# Designing a minibinder for the endoribonuclease YbeY

A surface that mixes charged and nonpolar groups poses an awkward chemical problem. A binder must cover the greasy patches while supplying partners for any polar groups it takes away from water. The site considered here, on the endoribonuclease YbeY from Caldisericota, is such a surface. Its strands carry V10 and F71 along with the acidic E41, E84 and E86, while nearby helices and loops contribute I55, L73 and several lysines.

Target sequence: MEKKIKVSIVNETKRYTIVKKNLEGFIEGLTKFLKINKNVELSIAFIGTKTITKINKKFRNVDKATDVISFNLSKNKSPPDSIEGEIIICPLIAEKEAKKNLNNFPDYIEFLIIHGFLHILGYNHDIEKDRAKMESLEEKTFKSLKVKSFITKEVLK

The starting binder has 72 residues and meets the site with two helices, two strands and a loop.

Starting sequence: MTEIIRLTGEELRKRKRVAERVLEQAEENPGDPQYADGSAALIYHKAILAAAEENPDLPDDDVVEVEIKFPR

Modelled complex:
């Protein structure tokens, strides 16, 4: 019985190009590495700084931009029949964070997606005080999934 | 404050589906601060849903500007 993986990708930015096929392949690899046996429906949106700041401000009462926000949209069942979620990324902020930490920008975006997906799976909710375990899994997953980059910054000609 | 995002018809339909599920989750989890009434996340997704309802037959390659009016 084959699980079904649906990935919906929307790029609201002008400065970044998303190679959707490569991102879809990354998500497929991610679900295989994590041994996900359920159907997966994931929405990934790349948005601008002003939009993500407004979203984060109301939710966290913090007037600051952030590079990633995720929503767990799975049905309220225990256990749920399928995994559903949304990951919203601001590539401009992510690029600035990657430079600050001397990280490769595409690799950092991959990390953000892994982090958001683990949050959707409920890792933070179930192991609130075991952050080190989640971080170890994120790092192991990232190292395992070295695939073709799916994001580039547009260069003005 | 008003933000404008640009979506093709294909993107609008994809975002509509997600917006519907975000609103469903908000109804199912009324105490969750992520879905608090008047939250910017709900406003963002409601604006997308409204644009999709106003443009049900937008061709895949045509573009619509979605206006999002965040409260002050």

All structures and effects on binding described here are computed, and none has been tested by experiment. Mutations always refer to the binder, and each variant is built from and compared with the best design so far.

## 1. V18H+E28N

In the V18H+E28N variant, the binder's predicted hold on the target is weaker. Originally, V18 in the first helix rests against the target's S43 and E86, and the binder's E28 only grazes the target's N76. The variant cannot be placed reliably on the target, so its new contacts are unknown and neither mutation can be singled out. The starting design is kept.

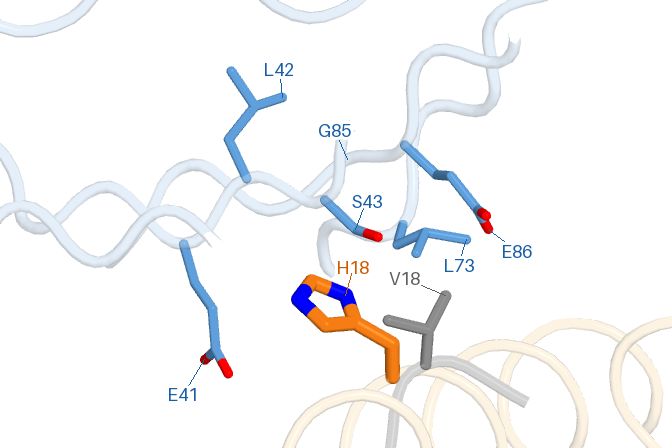
V18H near the target's E41, S43 and E86, with the old side chain in gray, the new one in orange and target residues in blue. Each close-up shows one of several predicted models, with close polar atoms joined by dashes; the discussion ignores those that don't recur across predictions.

## 2. V22F+E28L

Predicted binding with V22F+E28L improves greatly. In the first helix, V22 touches only the target's L73, whereas phenylalanine reaches both F71 and L73, plausibly covering more of this nonpolar patch. The binder's L28 lies at the fringe, brushing the target's K75, N76 and K77, and the binder's E24 gains a salt bridge to K77. The mutations arrive together, so their shares of the gain are unknown. Both are carried forward.

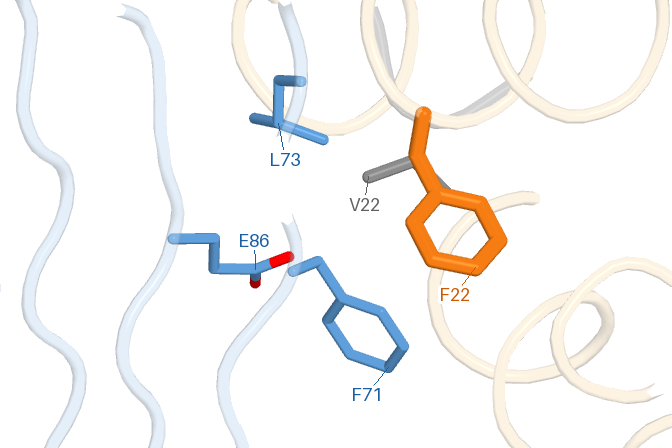
V22F beside the target's F71, L73 and E86.

## 3. F22I

Carrying F22I, the binder is expected to bind the target less readily. Isoleucine still touches the target's F71 and L73, although the binder's H45 no longer leans against the target's E86. Since position 22 keeps its partners, the likely difference is fit: a broad aromatic ring may cover the patch better than a smaller, branched chain. F22 stays.

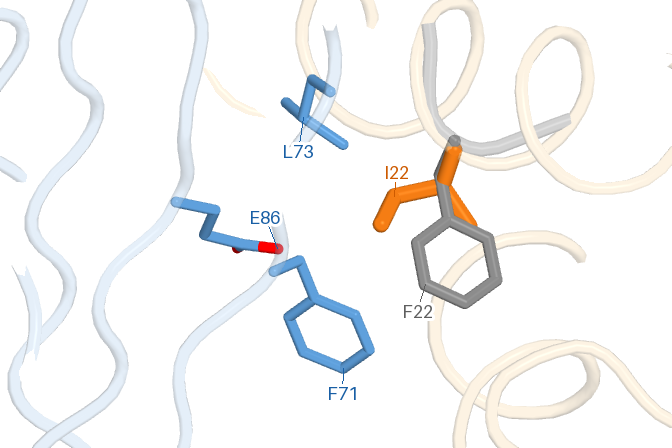
F22I with the target's F71, L73 and E86.

## 4. A40R

In the A40R variant, the modeled hold on the target is much weaker. A40, in the second helix, makes only glancing contact with the target's K54, I55 and K58. No dependable bound arrangement emerges with arginine, so any explanation is tentative, but a long cation may find both too little room and too much positive charge here. The mutation is discarded.

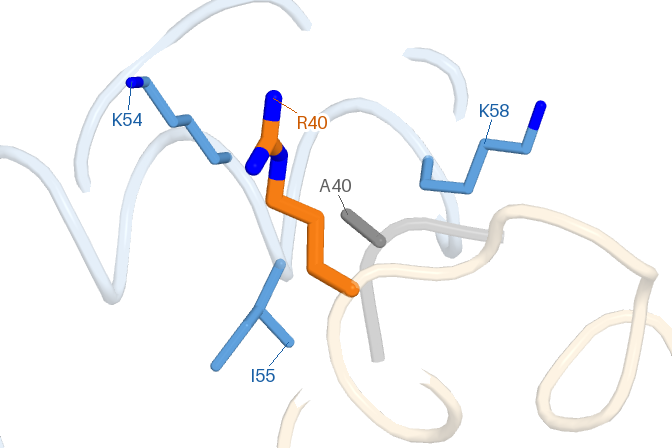
A40R near the target's K54, I55 and K58.

## 5. R21E+N29S

Computed binding with R21E+N29S worsens. R21, in the first helix, lies against the target's L73 and forms a salt bridge with E84, though it also sits near the positive K77. Glutamate gives up these contacts and brings negative charge close to the target's E41 and E84. In the binder's loop, S29 preserves the hydrogen bond that N29 makes to the target's N76. Repulsion at position 21 is thus the likelier cause, though it is not isolated. Neither mutation is kept.

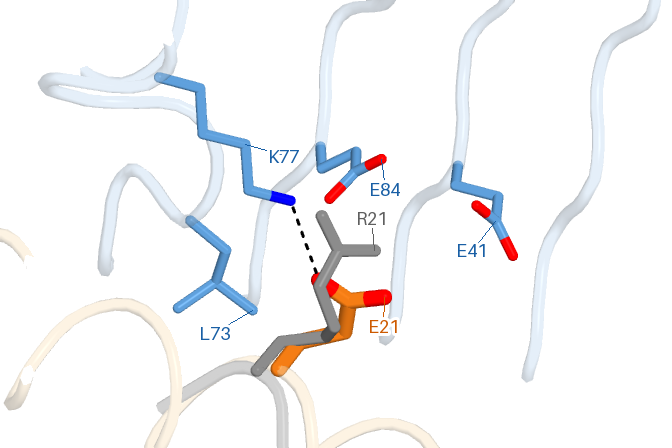
R21E among the target's E41, L73, K77 and E84.

## 6. N29V

With N29V, the binder is predicted to bind about as before. Valine trades the hydrogen bond to the target's N76 for close contact with K75 and N76. Nearby, the backbone of the binder's L28 gains a hydrogen bond to N76, while the binder's E24 loses its salt bridge. These changes appear to cancel, and N29 is retained.

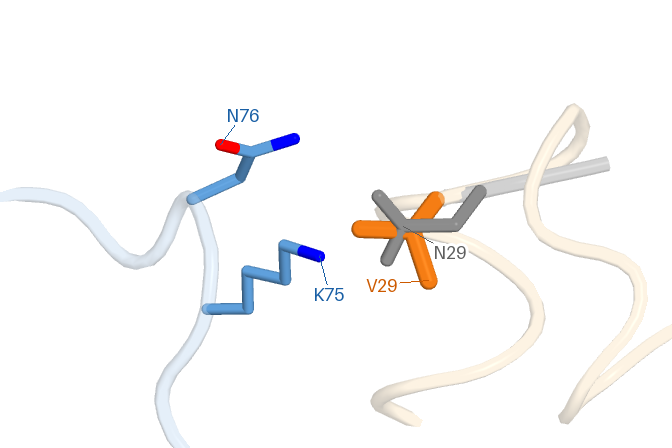
N29V beside the target's K75 and N76.

## 7. R21Q

In the R21Q variant, the predicted hold on the target is stronger. Glutamine keeps the contact with the target's L73 and replaces the salt bridge to E84 with a hydrogen bond, without putting positive charge near K77. Where the target presents both charges, arginine and glutamate each face some repulsion, and a neutral amide probably avoids it. R21Q joins the best design so far.

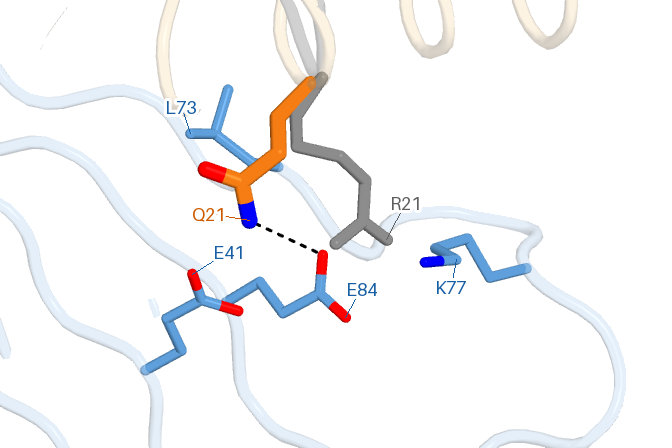
R21Q among the target's E41, L73, K77 and E84.

## 8. I5Y

Modeled binding with I5Y worsens sharply. I5, in the first strand, rests against the target's E12. Tyrosine keeps that contact and also reaches the target's T51, with which it forms a hydrogen bond. These added contacts do not explain the loss, although the bulky ring may be hard to accommodate. I5 stays.

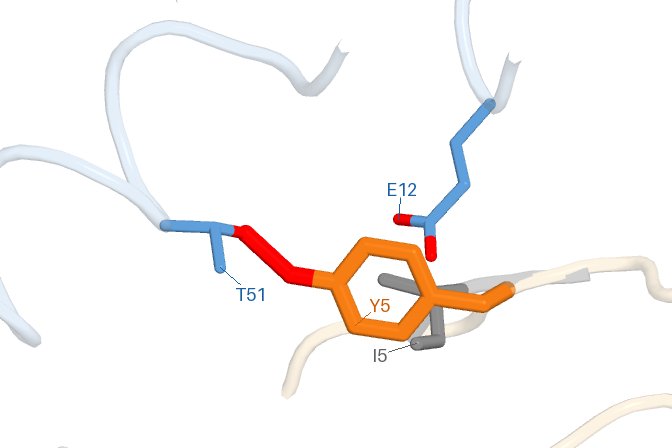
I5Y with the target's E12 and T51.

## 9. A40G

Carrying A40G, the binder is expected to bind more readily. The alanine contact with the target's I55 gives way to hydrogen bonds between the two backbones, from the binder's G40 to the target's K57 and from the binder's A41 to the target's I55. Removing the methyl group seems to let the chains approach more closely, which also fits the poor result with arginine. G40 is carried forward.

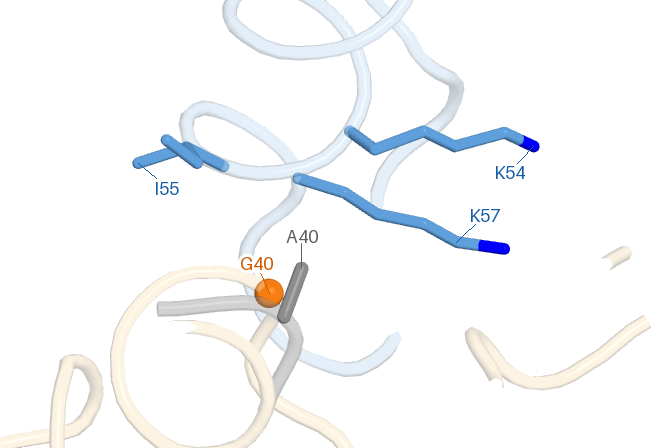
A40G near the target's K54, I55 and K57.

## 10. V18H

In the variant with V18H alone, the computed hold on the target is much weaker. Valine sits against the target's S43 and E86, whereas histidine lies along E41, L42 and S43. The binder's K14 and Q25 also lose contact with the target's V10 and S74, respectively. The larger, polar ring probably disturbs the seating of the first helix, and it may have contributed to the result in variant 1. V18 is retained.

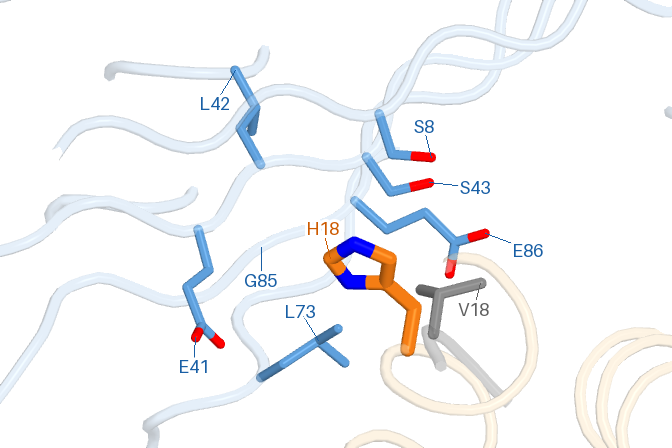
V18H with the target's E41, L42, S43 and E86.

## 11. Q25M

Predicted binding with Q25M holds roughly steady. Q25, in the first helix, lies along the target's L73, S74 and K75 and hydrogen-bonds to the backbone of L73 and K75. Methionine keeps only the L73 contact, and the binder's E24 shifts its salt bridge from the target's K77 to K75. Nonpolar contact may offset the lost hydrogen bonds. With no clear gain, Q25 stays.

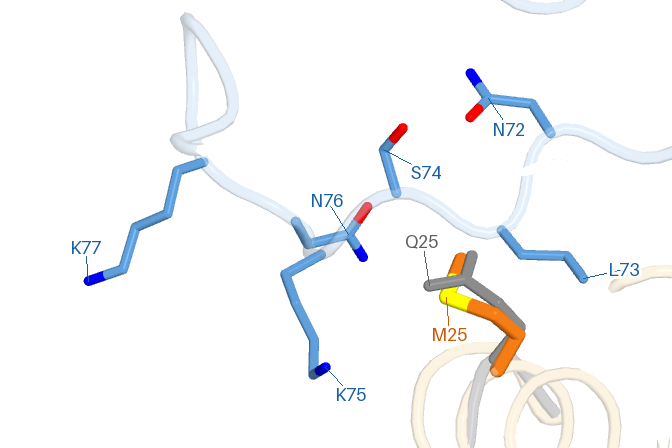
Q25M along the target's L73, S74 and K75.

## 12. R15Q+Q25A

With R15Q+Q25A, the binder is expected to bind less readily. R15, in the first helix, touches the target's V10, hydrogen-bonds to S43 and forms a salt bridge with E86. Glutamine keeps the first two interactions and adds a hydrogen bond to the target's S8, but loses the charge pair. The binder's A25 forms no bonds to the target's backbone and scarcely reaches L73. Either loss could be responsible, and both mutations are dropped.

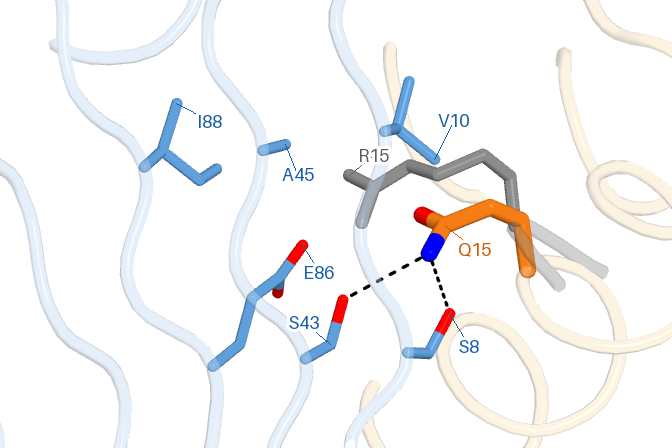
R15Q with the target's S8, V10, S43 and E86.

## 13. F70R

In the F70R variant, the modeled hold on the target is much weaker. F70, in the second strand, lies against the target's K54, whose long hydrocarbon stem can suit an aromatic ring. Arginine would bring a like charge to that lysine, but the variant's position on the target is too uncertain to confirm repulsion as the cause. F70 stays.

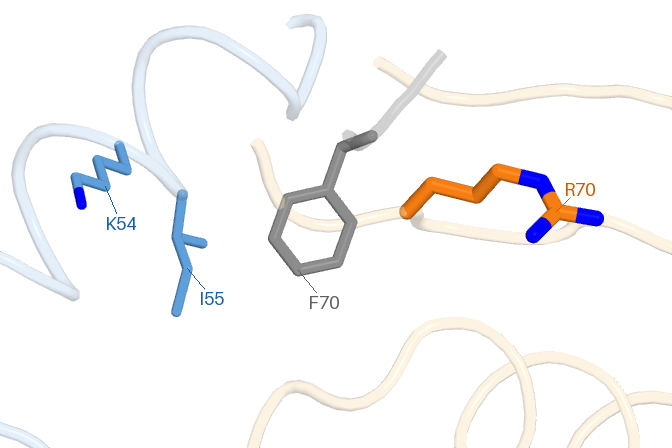
F70R near the target's K54 and I55.

## 14. R17E+A41V

Computed binding with R17E+A41V worsens greatly. In the first helix, position 17 exchanges a salt bridge with the target's E41 for one with K6. In the second, V41 keeps alanine's backbone hydrogen bond to the target's I55 and its contact with F71, and now also presses against I55. Crowding or a poorer charge pairing is possible, but the contacts do not settle the matter. Neither mutation is kept.

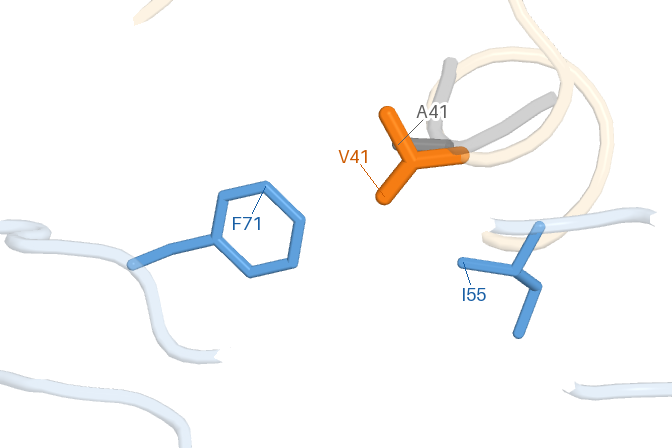
A41V beside the target's I55 and F71.

## 15. I5V

Carrying I5V, the binder is predicted to bind much as before. Valine touches the target's E12 just as isoleucine does. Taken with the tyrosine result, this suggests that position 5 accepts a compact branched side chain more easily than a large ring. The design keeps I5.

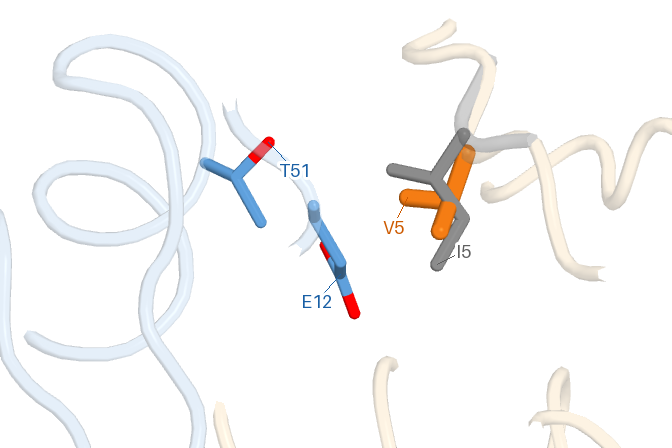
I5V with the target's E12 and T51.

## 16. E3Y

In the E3Y variant, the predicted hold on the target is weaker. E3, in the first strand, lies against the target's K50. Tyrosine touches both K50 and K54, while the binder's M1 loses its contact with K54. Removing a negative charge beside these lysines may cost more than the ring supplies. E3 is retained.

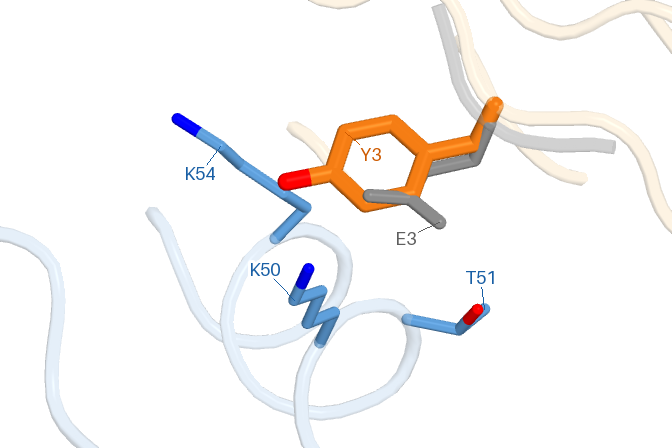
E3Y near the target's K50, T51 and K54.

## 17. M1S+E11Q

Modeled binding with M1S+E11Q improves. At the start of the first strand, M1 merely rests against the target's K54, whereas serine hydrogen-bonds to it. In the first helix, Q11 preserves glutamate's contact with the target's V10 and adds a hydrogen bond to the backbone of the target's N11. Either new bond could account for the gain, and both mutations are carried forward.

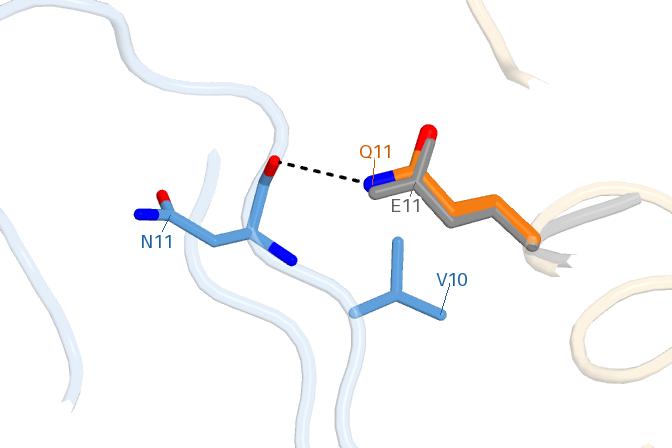
E11Q beside the target's V10 and N11.

## 18. G40A+F70R

With G40A+F70R, the binder is expected to bind far less readily. Alanine again touches the target's I55, and the backbone hydrogen bonds made by binder positions 40 and 41 disappear. R70 gives up phenylalanine's contact with the target's K54 and sits near the positive K57. Earlier comparisons favor glycine and phenylalanine individually, so both mutations probably contribute. Neither is kept.

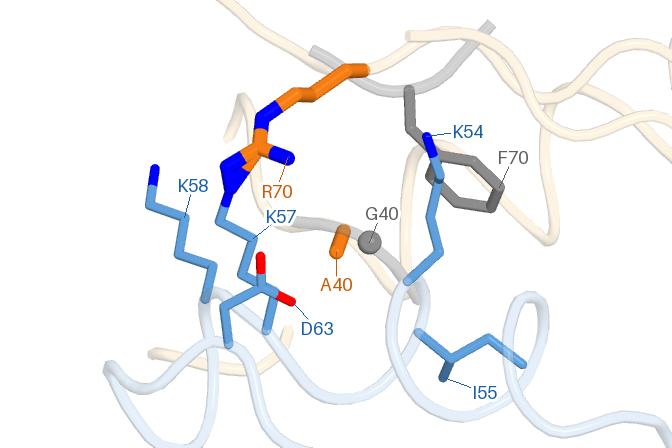
G40A+F70R with the target's K54, I55, K57 and K58.

## What the target asks of a binder

The best design overall is variant 17, which carries M1S+E11Q+R21Q+V22F+E28L+A40G. Its predicted binding is far better than that of the starting design, and its interface is modeled with confidence.

Final sequence: STEIIRLTGEQLRKRKRVAEQFLEQAELNPGDPQYADGSGALIYHKAILAAAEENPDLPDDDVVEVEIKFPR

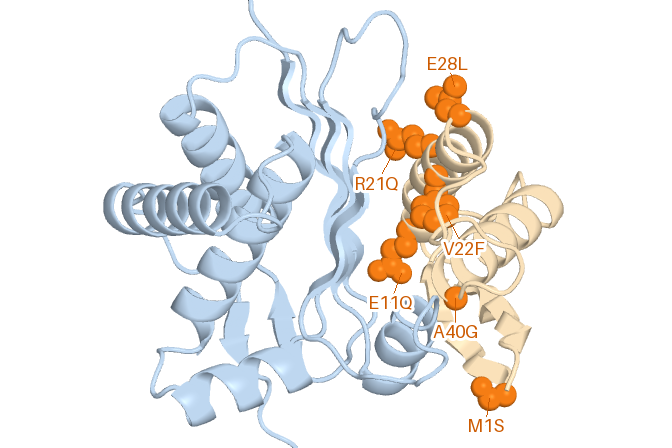
The final complex, with the target in pale blue, the binder in pale orange and side chains that differ from the start as orange spheres.

Along the binder's first helix, the predictions favor an aromatic residue at position 22 over the target's F71 and L73, a compact valine at 18, and a neutral amide at 21 amid the target's mixed charges. The binder's R15 and R17 pair with the target's E86 and E41, though neither is changed in isolation. Positions 25 and 29 tolerate methionine and valine, respectively.

Around the target's K50 to K57, the predictions favor glycine at binder position 40, where the backbones meet, phenylalanine at 70, glutamate at 3, and isoleucine or valine at 5. The binder's S1 and Q11 are favored as a pair. Its Y44 and H45 hydrogen-bond to the target's E12 and E86, but their importance is untested.

The predictions argue against rings at binder positions 3, 5 and 18, arginine at 40 or 70, and probably glutamate at 21. On this target, they favor side chains that match the local space and charge over those that simply add contacts.